The target is a Pseudomonadota protein annotated as folylpolyglutamate synthase/dihydropteroate synthase, possibly just one domain of it. Its site combines helices with neighboring loops and strands, and the binder is a nanobody.

Target sequence: MAPKNNPLKLNPLQLRTLTILQGLASIPGTAVQEPNGEITIVQFPQPHGDHFHLGNAVVATKDTTGLFNEAVWNALARKGLARTDWPHRITLTIDGLQYNTGLAGEIFHASGH

Starting nanobody: EVQLVESGGGLVQPGGSLRLSCAASGFTFSEYVMSWVRQAPGKGLEWIGRIYFFGNAYYNPSLKSLVTISRDNSKNTLYLQMNSLRAEDTATYYCARVRPNNGRKKYIGLEGIDYWGQGTTVTVSS

Here is the predicted structure of the unmutated complex.
């Protein structure tokens, strides 16, 4: 479902990528919390066929293409949602952590419970 | 109508533990940053922390070792676990919703709270 309020005008790829980064920020071992409350993603998932596992959730590989796209990282940084060290790590700012994309239910699926 | 209803407060001895719950209704809970705030008798509001959409939380540094915030989006419920309680932890504890910050303002601490629960009172006394 598209977000109801997108004042920074993120395009669909940027919205999906930000949503996935927000999920990665909550997974132990993939992220480090900085003293100022920002969260740095330091480890990115490896694909298993057509999906990735993110904790108890599954993400389709097709939704993850922005994670490996330098232009997407740069767009998030220009919009104040991230700070980047391509290709090694990306830090979600407070704005990036709390930007409501509306896409979590479309991107994260429960794993084979 | 947005509603936030806290529960789980009461009397507890020093050193004890308590888990507070906040039942949310009237909005899509999983789409909101949520917060806990407390107010000791005769004092101002003290921000405890906030929890983002996927369950990572950021705490007031002075309280970080004493509390854990969690959420269960499938049950529309926010939790506050408190351990090793002391008399100074006596307060009314509020569940709070943070309005979406999809724009130009950073919401830090108490900023951006648009709905509050009525609070649940915790008394720590021997």
């Amino acid at each position: 479902m598209a977000p109801k309020n997108n004042p920074l005008k993120l395009n669909p790829l940027q919205l999906r990528t930000l949503t996935i980064l927000q999920g990665l920020a909550s997974i132990p071992g993939t992220a480090v919390q900085e003293p100022n409350g920002e969260i740095t993603i330091v480890q990115f998932p490896q694909p298993h066929g057509d999906h990735f596992h993110l904790g108890n959730a599954v993400v389709a590989t097709k939704d993850t293409t922005g994670l490996f796209n330098e232009a997407v990282w740069n767009a998030l940084a220009r919009k104040g949602l991230a700070r980047t060290d391509w290709p090694h790590r990306i830090t979600l700012t407070i704005d990036g952590l709390q930007y409501n994309t509306g896409l979590a239910g479309e991107i994260f699926h429960a794993s084979g419970h | 109508e947005v509603q936030l209803v806290e529960s789980g407060g009461g009397l507890v001895q020093p050193g004890g533990s308590l888990r507070l719950s906040c039942a949310a209704s009237g909005f899509t809970f999983s789409e909101y940053v949520m917060s806990w705030v407390r107010q000791a008798p005769g004092k101002g509001l003290e921000w405890i922390g906030r929890i983002y959409f996927f369950g990572n939380a950021y705490y007031n540094p002075s309280l970080k070792s004493l509390v854990t915030i969690s959420r269960d989006n499938s049950k529309n419920t926010l939790y506050l676990q408190m351990n090793s309680l002391r008399a100074e932890d006596t307060a009314t504890y509020y569940c709070a919703r943070v309005r979406p910050n999809n724009g130009r303002k950073k919401y830090i601490g108490l900023e951006g709270i648009d709905y509050w629960g009525q609070g649940t009172t915790v008394t720590v006394s021997s």

Nothing here has been measured: all structures and effects on binding are a model's predictions. Numbering runs sequentially along each chain and follows no antibody scheme. Every change is made to the nanobody, and each mutant is built on and compared with the working design, the best so far.

Problem 1. Arg50 grazes target Ile94, while Asn102 in CDR3 hydrogen-bonds to the target backbone at Asn5 and Asn100. What does lysine in place of each do?

Solution. The mutant is predicted to bind far more weakly and has no reliable pose. Lysine may be too long to reproduce asparagine's hydrogen bonds.

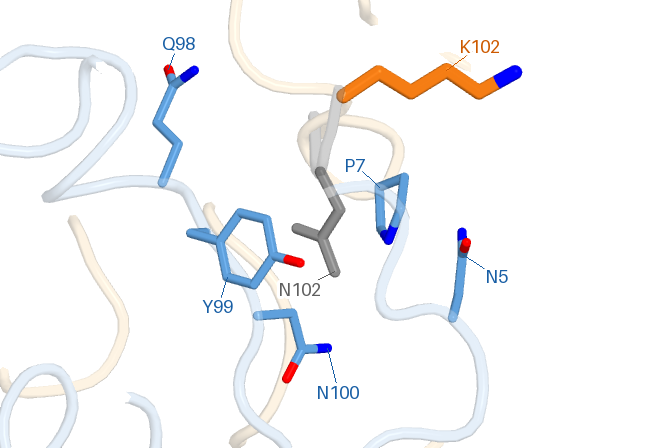
Lysine (new, orange) in place of Asn102 (old, gray), with target Asn5, Pro7 and Asn100 (blue). These views use one predicted model apiece and draw its polar contacts as dashes; the text counts only contacts that most of the models share.

Problem 2. Tyr58 in CDR2 rests against target Asn36 and Gly37. What about arginine in place of Tyr58 and tryptophan in place of the backbone-binding Asn102?

Solution. Predicted binding weakens sharply, leaving the contacts uncertain. Disturbing both loops at once may be responsible.

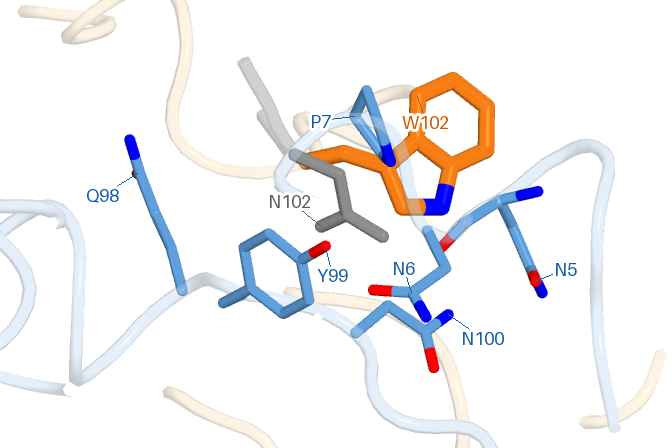
Tryptophan in place of Asn102, with target Asn5, Pro7 and Asn100.

Problem 3. Asn56 touches target Ser26 and Ile39, and Ala57's backbone hydrogen-bonds to target Gln33. What follows from arginine in place of Asn56, glycine in place of Ala57 and phenylalanine in place of neighboring Tyr58?

Solution. Much weaker binding is predicted, without a dependable structure. Arginine might crowd the site while glycine loosens CDR2.

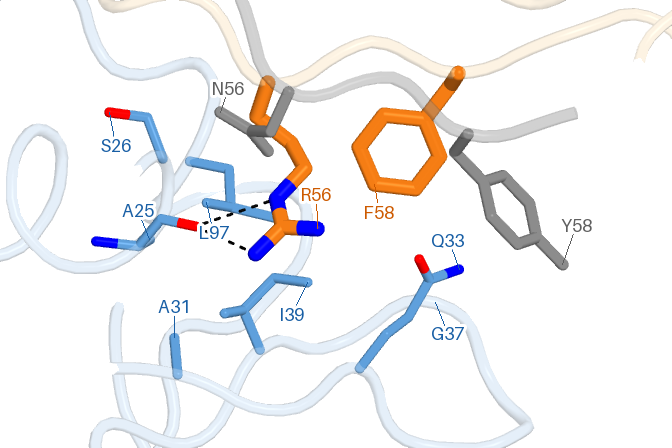
Arginine and phenylalanine at binder positions 56 and 58, with target Ser26, Gly37 and Ile39.

Problem 4. Phe53 lies against target Gln22, Gln98, Tyr99 and Asn100, sharing the last two with binder Asn102. How do serine in place of Phe53 and glutamine in place of Asn102 fare?

Solution. They are predicted to weaken binding greatly. No clear pose emerges, but serine probably leaves the ring's space unfilled.

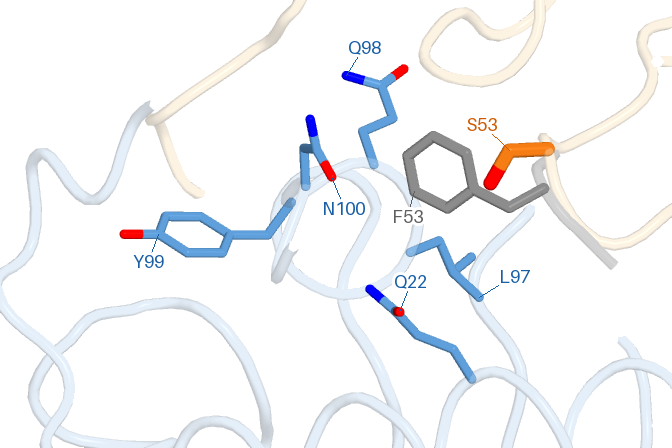
Serine in place of Phe53, with target Gln22, Gln98 and Tyr99.

Problem 5. Phe54 contacts target Gln22, Gly23, Ala104 and Phe108. What about serine in place of Phe54, with methionine in place of Phe53 beside it?

Solution. This mutant is predicted to bind much more weakly and cannot be placed reliably. Removing both rings likely sacrifices substantial packing.

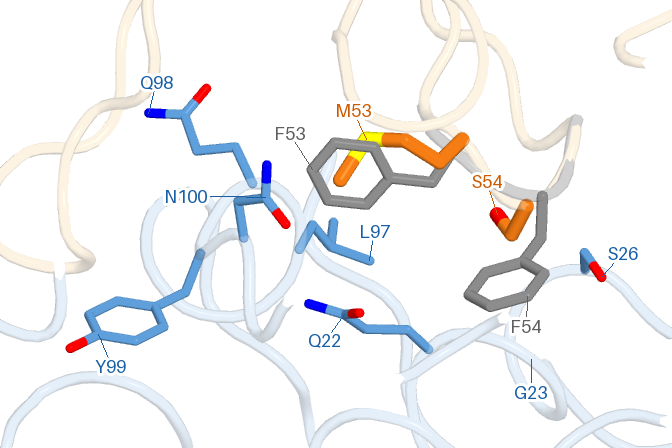
Binder Met53 and Ser54 overlaid on the earlier pose, with target Gln22, Gly23 and Gln98.

Problem 6. Phe53 and Asn102 both meet target Tyr99 and Asn100. What happens with glycine in place of Phe53 and tryptophan in place of Asn102?

Solution. Predicted binding falls steeply, with no settled arrangement. Bulk in CDR3 apparently cannot compensate for a ring missing from CDR2.

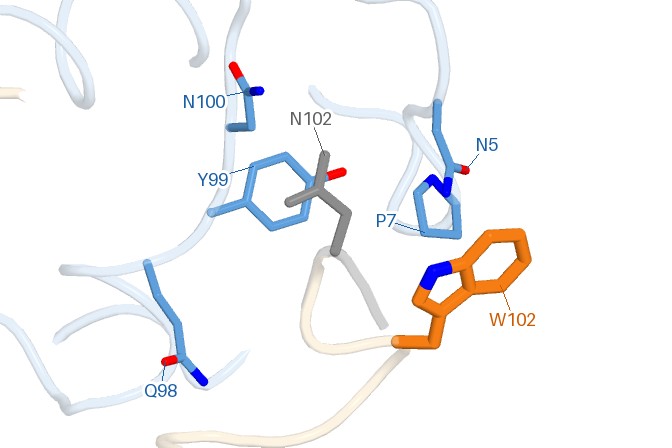
Tryptophan in place of Asn102, overlaid on the earlier pose, with target Pro7 and Tyr99.

Problem 7. Asn56 meets target Ser26 and Ile39, Lys106 skims target Asp95 and Gln98, and Ile113 makes no lasting contact. What about leucine in place of both Asn56 and Ile113, with histidine in place of Lys106?

Solution. This combination is predicted to strengthen binding and becomes the working design. Leu56 packs against target Ile39 and Leu97, while His106 touches target Ile94 and hydrogen-bonds to target Asp95. A better hydrophobic match and new polar bonds plausibly outweigh Ala57's lost bond to target Gln33, though no change is tested alone.

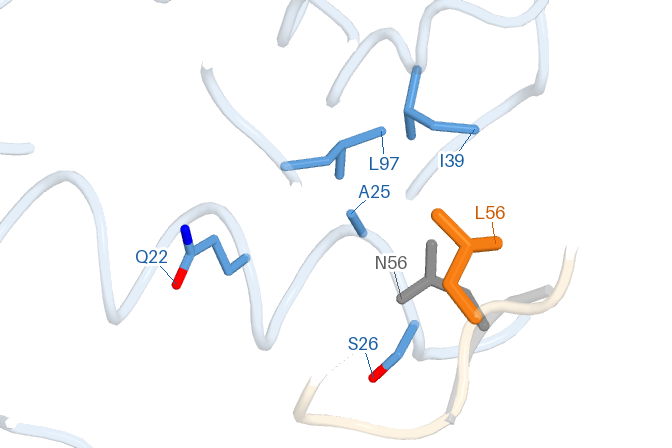
Leucine in place of Asn56, with target Ser26, Ile39 and Leu97.

Problem 8. Glu31 in CDR1 touches target Gly102 and bonds through its backbone to target Asn100; Tyr52 meets target Leu97. What do glutamine in place of Glu31 and phenylalanine in place of Tyr52 do?

Solution. They are predicted to weaken binding severely, leaving no trustworthy pose. The old contacts do not explain so large an effect.

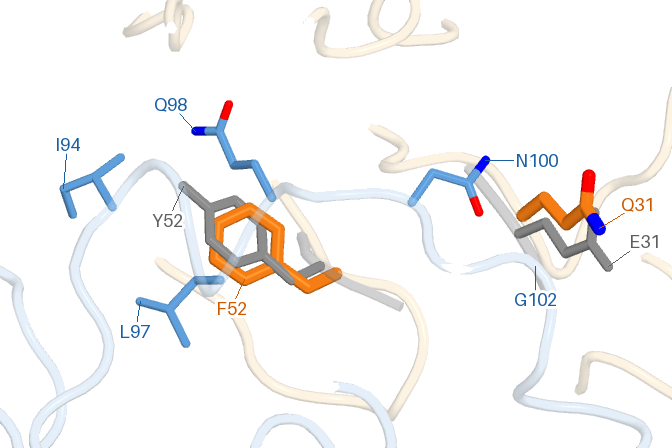
Changes to binder Gln31 and Phe52, with target Leu97, Asn100 and Gly102.

Problem 9. Tyr58 now hydrogen-bonds to target Gly37 and touches target Ile94 and Leu97. Gly103 brushes target Pro7 and Leu8, and Lys105 target Asp95. What about valine in place of Tyr58, tryptophan in place of Gly103 and histidine in place of Lys105?

Solution. Far weaker binding is predicted, with unresolved contacts. Valine lacks tyrosine's reach, and tryptophan may distort CDR3.

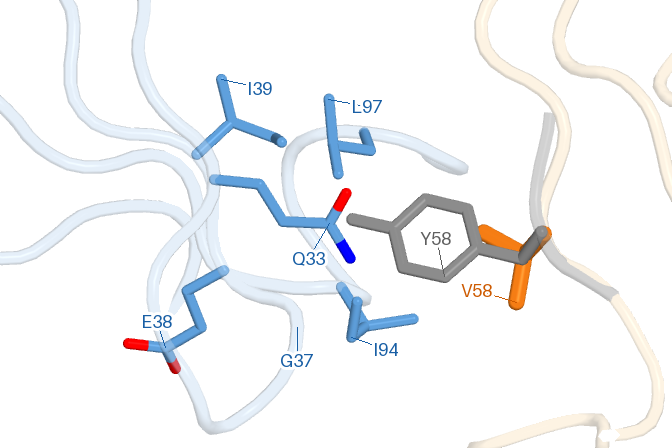
Valine in place of Tyr58, overlaid on the earlier pose, with target Gly37 and Leu97.

Problem 10. Glu31, Tyr52 and Lys105 lie by target Asn100, Leu97 and Asp95, respectively. How do glutamine in place of Glu31, leucine in place of Tyr52 and tyrosine in place of Lys105 fare?

Solution. The mutant is predicted to bind more weakly. Gln31 adds a hydrogen bond to target Gly102, Leu52 touches target Leu97 and Gln98, and Tyr105 stays marginal. However, binder Asn101 and His106 lose backbone bonds to target Asn100 and Asp95, suggesting that CDR3 sits less well.

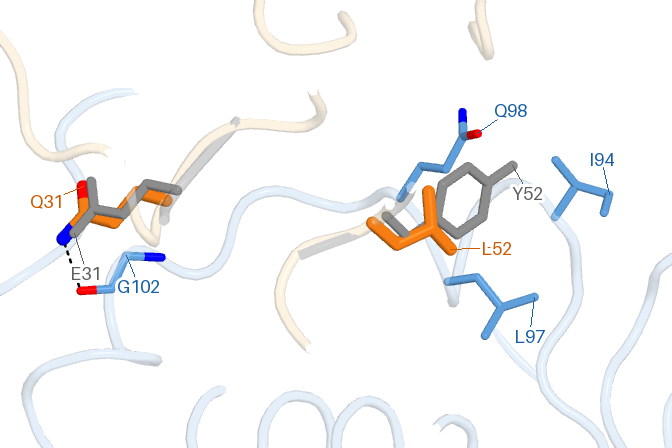
Changes to binder Gln31 and Leu52, with target Leu97, Gln98 and Gly102.

Problem 11. Phe53 and Phe54 share target Gln22, and Gly103 lies near target Pro7. What about methionine in place of Phe53, tryptophan in place of Phe54 and histidine in place of Gly103?

Solution. Binding is predicted to be much weaker, with no convincing complex. Hydrophobic character alone may not substitute for phenylalanine's shape.

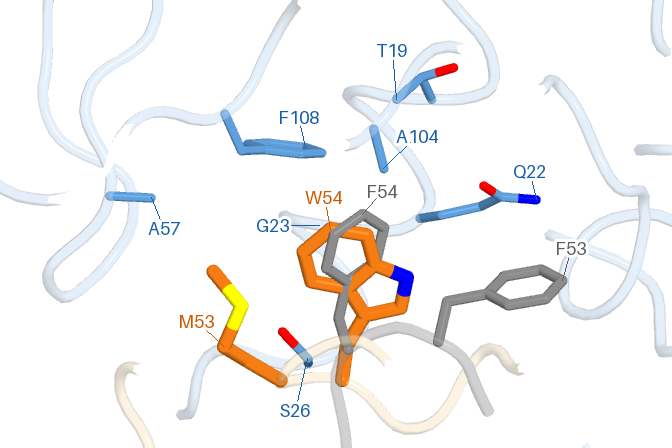
Changes to binder Met53 and Trp54, with target Gln22, Ala104 and Phe108.

Problem 12. Arg50 grazes target Ile94, Pro100 touches target Asn5, and Tyr107's backbone bonds to target Gln98. What follows from tyrosine in place of Arg50, leucine in place of Pro100 and arginine in place of Tyr107?

Solution. The changes are predicted to weaken binding greatly. Placement is uncertain, but losing proline's rigidity could reshape CDR3.

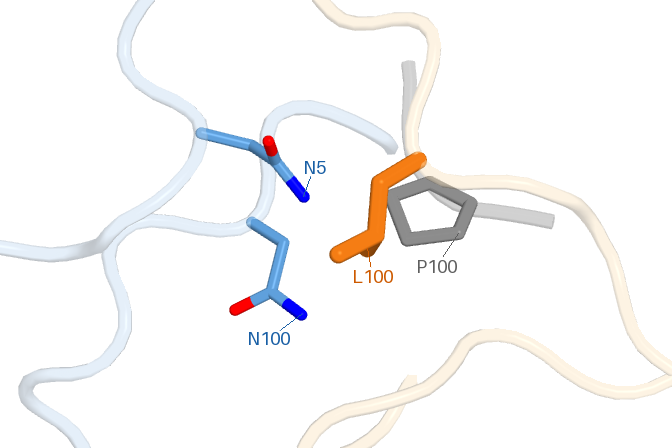
Leucine in place of Pro100, with target Asn5 and Asn100.

Problem 13. Tyr52 and Tyr58 share target Leu97, while Pro100 meets target Asn5. What about isoleucine in place of Tyr52, threonine in place of Tyr58 and histidine in place of Pro100?

Solution. Predicted binding drops heavily, and the pose is unclear. Short branched side chains may cover the target helix poorly.

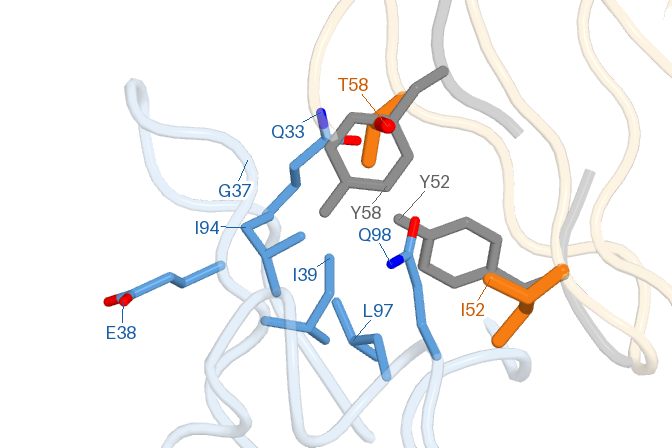
Changes to binder Ile52 and Thr58, with target Gly37, Ile94 and Leu97.

Problem 14. Arg50 and Tyr52 face target Ile94 and Leu97; binder Val98 has no persistent contact. How do methionine in place of Arg50, phenylalanine in place of Tyr52 and alanine in place of Val98 fare?

Solution. The mutant is predicted to bind far more weakly, without a firm pose. Both Phe52 mutants fare poorly, hinting that tyrosine's hydroxyl matters.

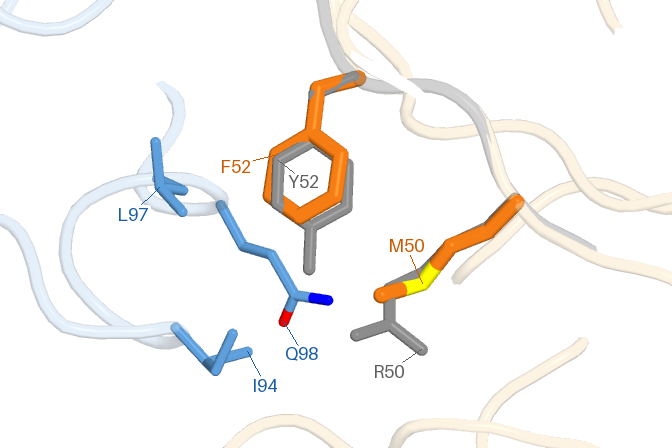
Changes to binder Met50 and Phe52, with target Ile94, Leu97 and Gln98.

Problem 15. Asn101's backbone bonds to target Asn5 and Asn100, while Asn102 now only brushes target Asn5 and Pro7. What about lysine in place of Asn101 and glycine in place of Asn102?

Solution. A large loss of binding is predicted, with contacts undetermined. Since these side chains touch little, altered loop shape is a possible cause.

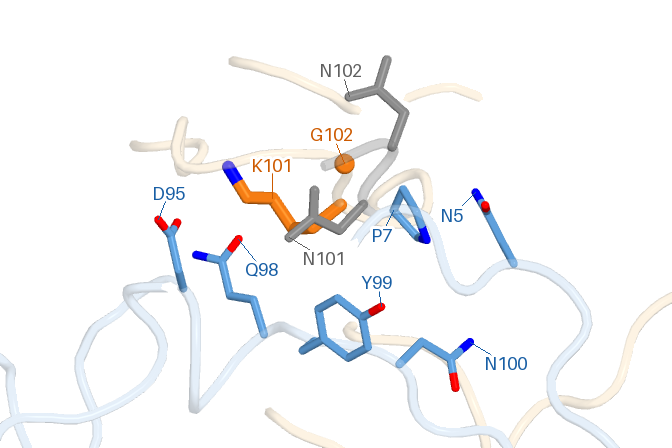
Changes to binder Lys101 and Gly102, with target Asn5, Pro7 and Asn100.

Problem 16. Asn101 holds the target through its backbone, and His106 contacts target Ile94 and Asp95. Before considering those, take Glu31, bonded to target Asn100, and Phe53 and Phe54, against target Gln22. What about arginine in place of Glu31, tryptophan in place of Phe53 and glycine in place of Phe54?

Solution. They are predicted to weaken binding drastically, giving no credible pose. One larger ring probably cannot replace two.

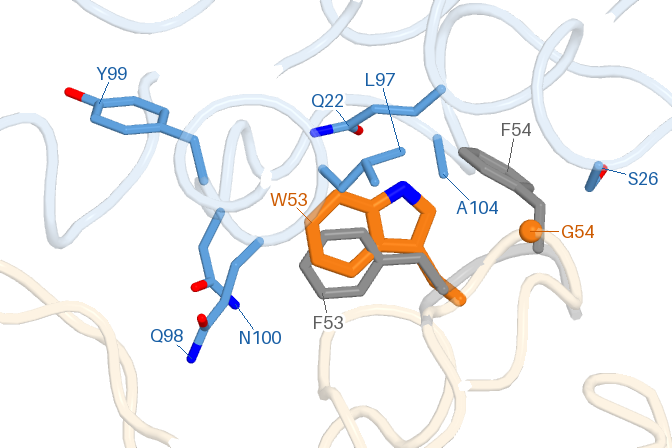
Binder Trp53 and Gly54 overlaid on the earlier pose, with target Gln22, Tyr99 and Ala104.

Problem 17. Asn101 still bonds to target Asn5 and Asn100, and His106 to target Asp95. What do tyrosine in place of Asn101 and serine in place of His106 do?

Solution. The mutant is predicted to bind far more tightly and becomes the working design. Tyr101 lies against target Leu8, Asp95, Gln98 and Tyr99 and hydrogen-bonds to that aspartate. Ser106 bonds to it too, and to the target backbone at Ile94 and Asp95. The ring likely fills unused space while small serine approaches the helix closely, though their contributions cannot be separated.

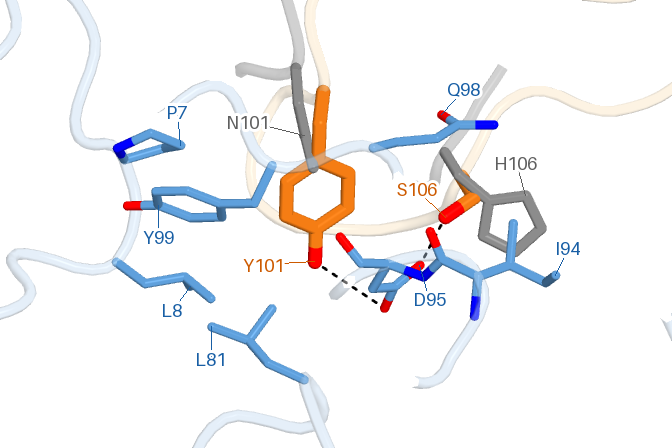
Changes to binder Tyr101 and Ser106, with target Leu8, Ile94, Asp95 and Tyr99.

Problem 18. Tyr52 touches target Leu97 and Gln98, Leu56 meets target Ser26, Ile39 and Leu97, and Tyr107's backbone bonds to target Gln98. What about leucine in place of both tyrosines and asparagine in place of Leu56?

Solution. This is predicted to weaken binding. Leu52 keeps only target Leu97, Asn56 only target Ser26, and Leu107 scarcely reaches the target. Tyr101 and Ser106 each lose a bond to target Asp95, so reduced packing may also unsettle CDR3.

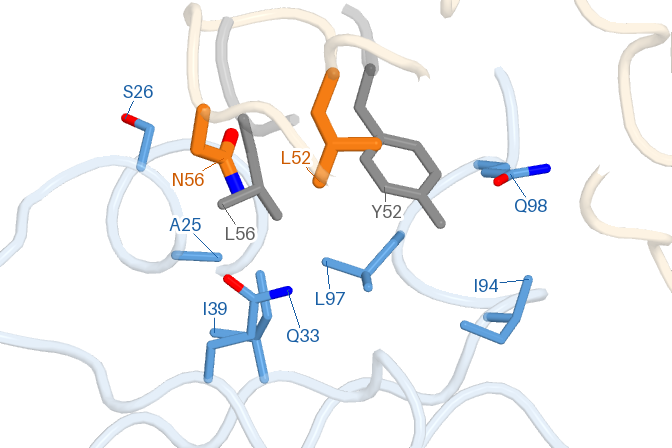
Changes to binder Leu52 and Asn56, with target Ser26, Ile39 and Leu97.

Problem 19. Phe54 meets target Gln22, Gly23, Ala104 and Phe108, Tyr101 bonds to target Asp95, and Asn102 skims target Pro7. How do leucine in place of Phe54, asparagine in place of Tyr101 and serine in place of Asn102 fare?

Solution. Much weaker binding is predicted. Leu54 loses target Gly23 and Ala104, while Asn101 and Ser102 make only glancing contact. The two missing rings are the likely cause.

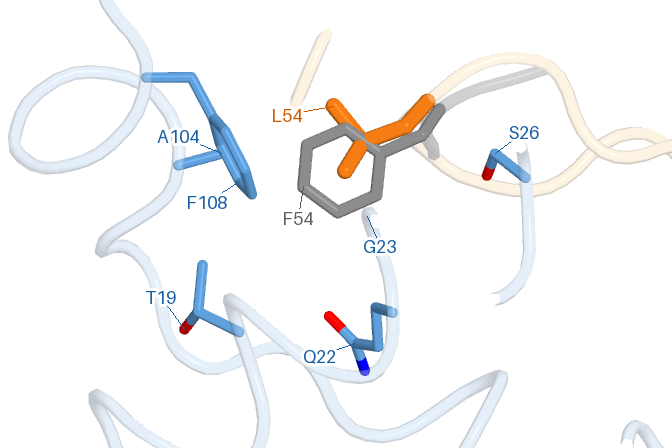
Leucine in place of Phe54, with target Gln22, Gly23, Ala104 and Phe108.

The best design is mutant 17, which carries Leu56, Tyr101, Ser106 and Leu113. Its interface is confidently modelled, and it is predicted to bind far more tightly than the starting nanobody.

Final nanobody: EVQLVESGGGLVQPGGSLRLSCAASGFTFSEYVMSWVRQAPGKGLEWIGRIYFFGLAYYNPSLKSLVTISRDNSKNTLYLQMNSLRAEDTATYYCARVRPYNGRKSYIGLEGLDYWGQGTTVTVSS

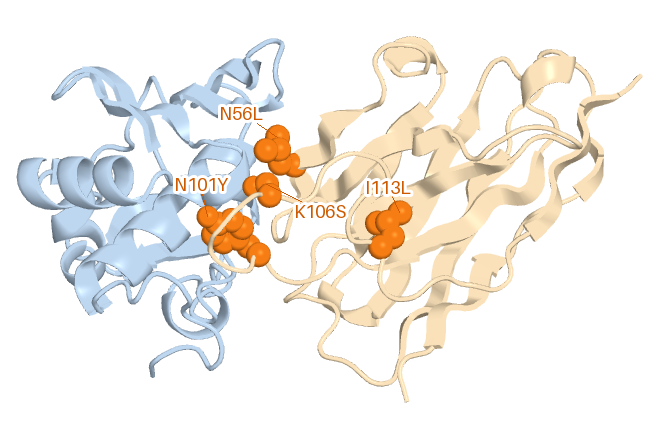
The final complex, with the target pale blue, the binder pale orange and changed side chains as orange spheres.

Against this target, the predictions favor an aromatic CDR2: Phe53 and Phe54 around target Gln22, Tyr52 on target Leu97 and Gln98, and Tyr58 by target Gly37, with hydrophobic Leu56 against target Ile39 and Leu97. In CDR3 they favor a hydrogen-bonding ring at 101 together with a small hydroxyl side chain at 106, both engaging target Asp95. Backbone bonds from binder Glu31, Ala57 and Tyr107 support the interface. The predictions disfavor replacing the CDR2 rings or disturbing binder Pro100, Asn102 and Gly103, although each of these lessons rests on changes made in combination.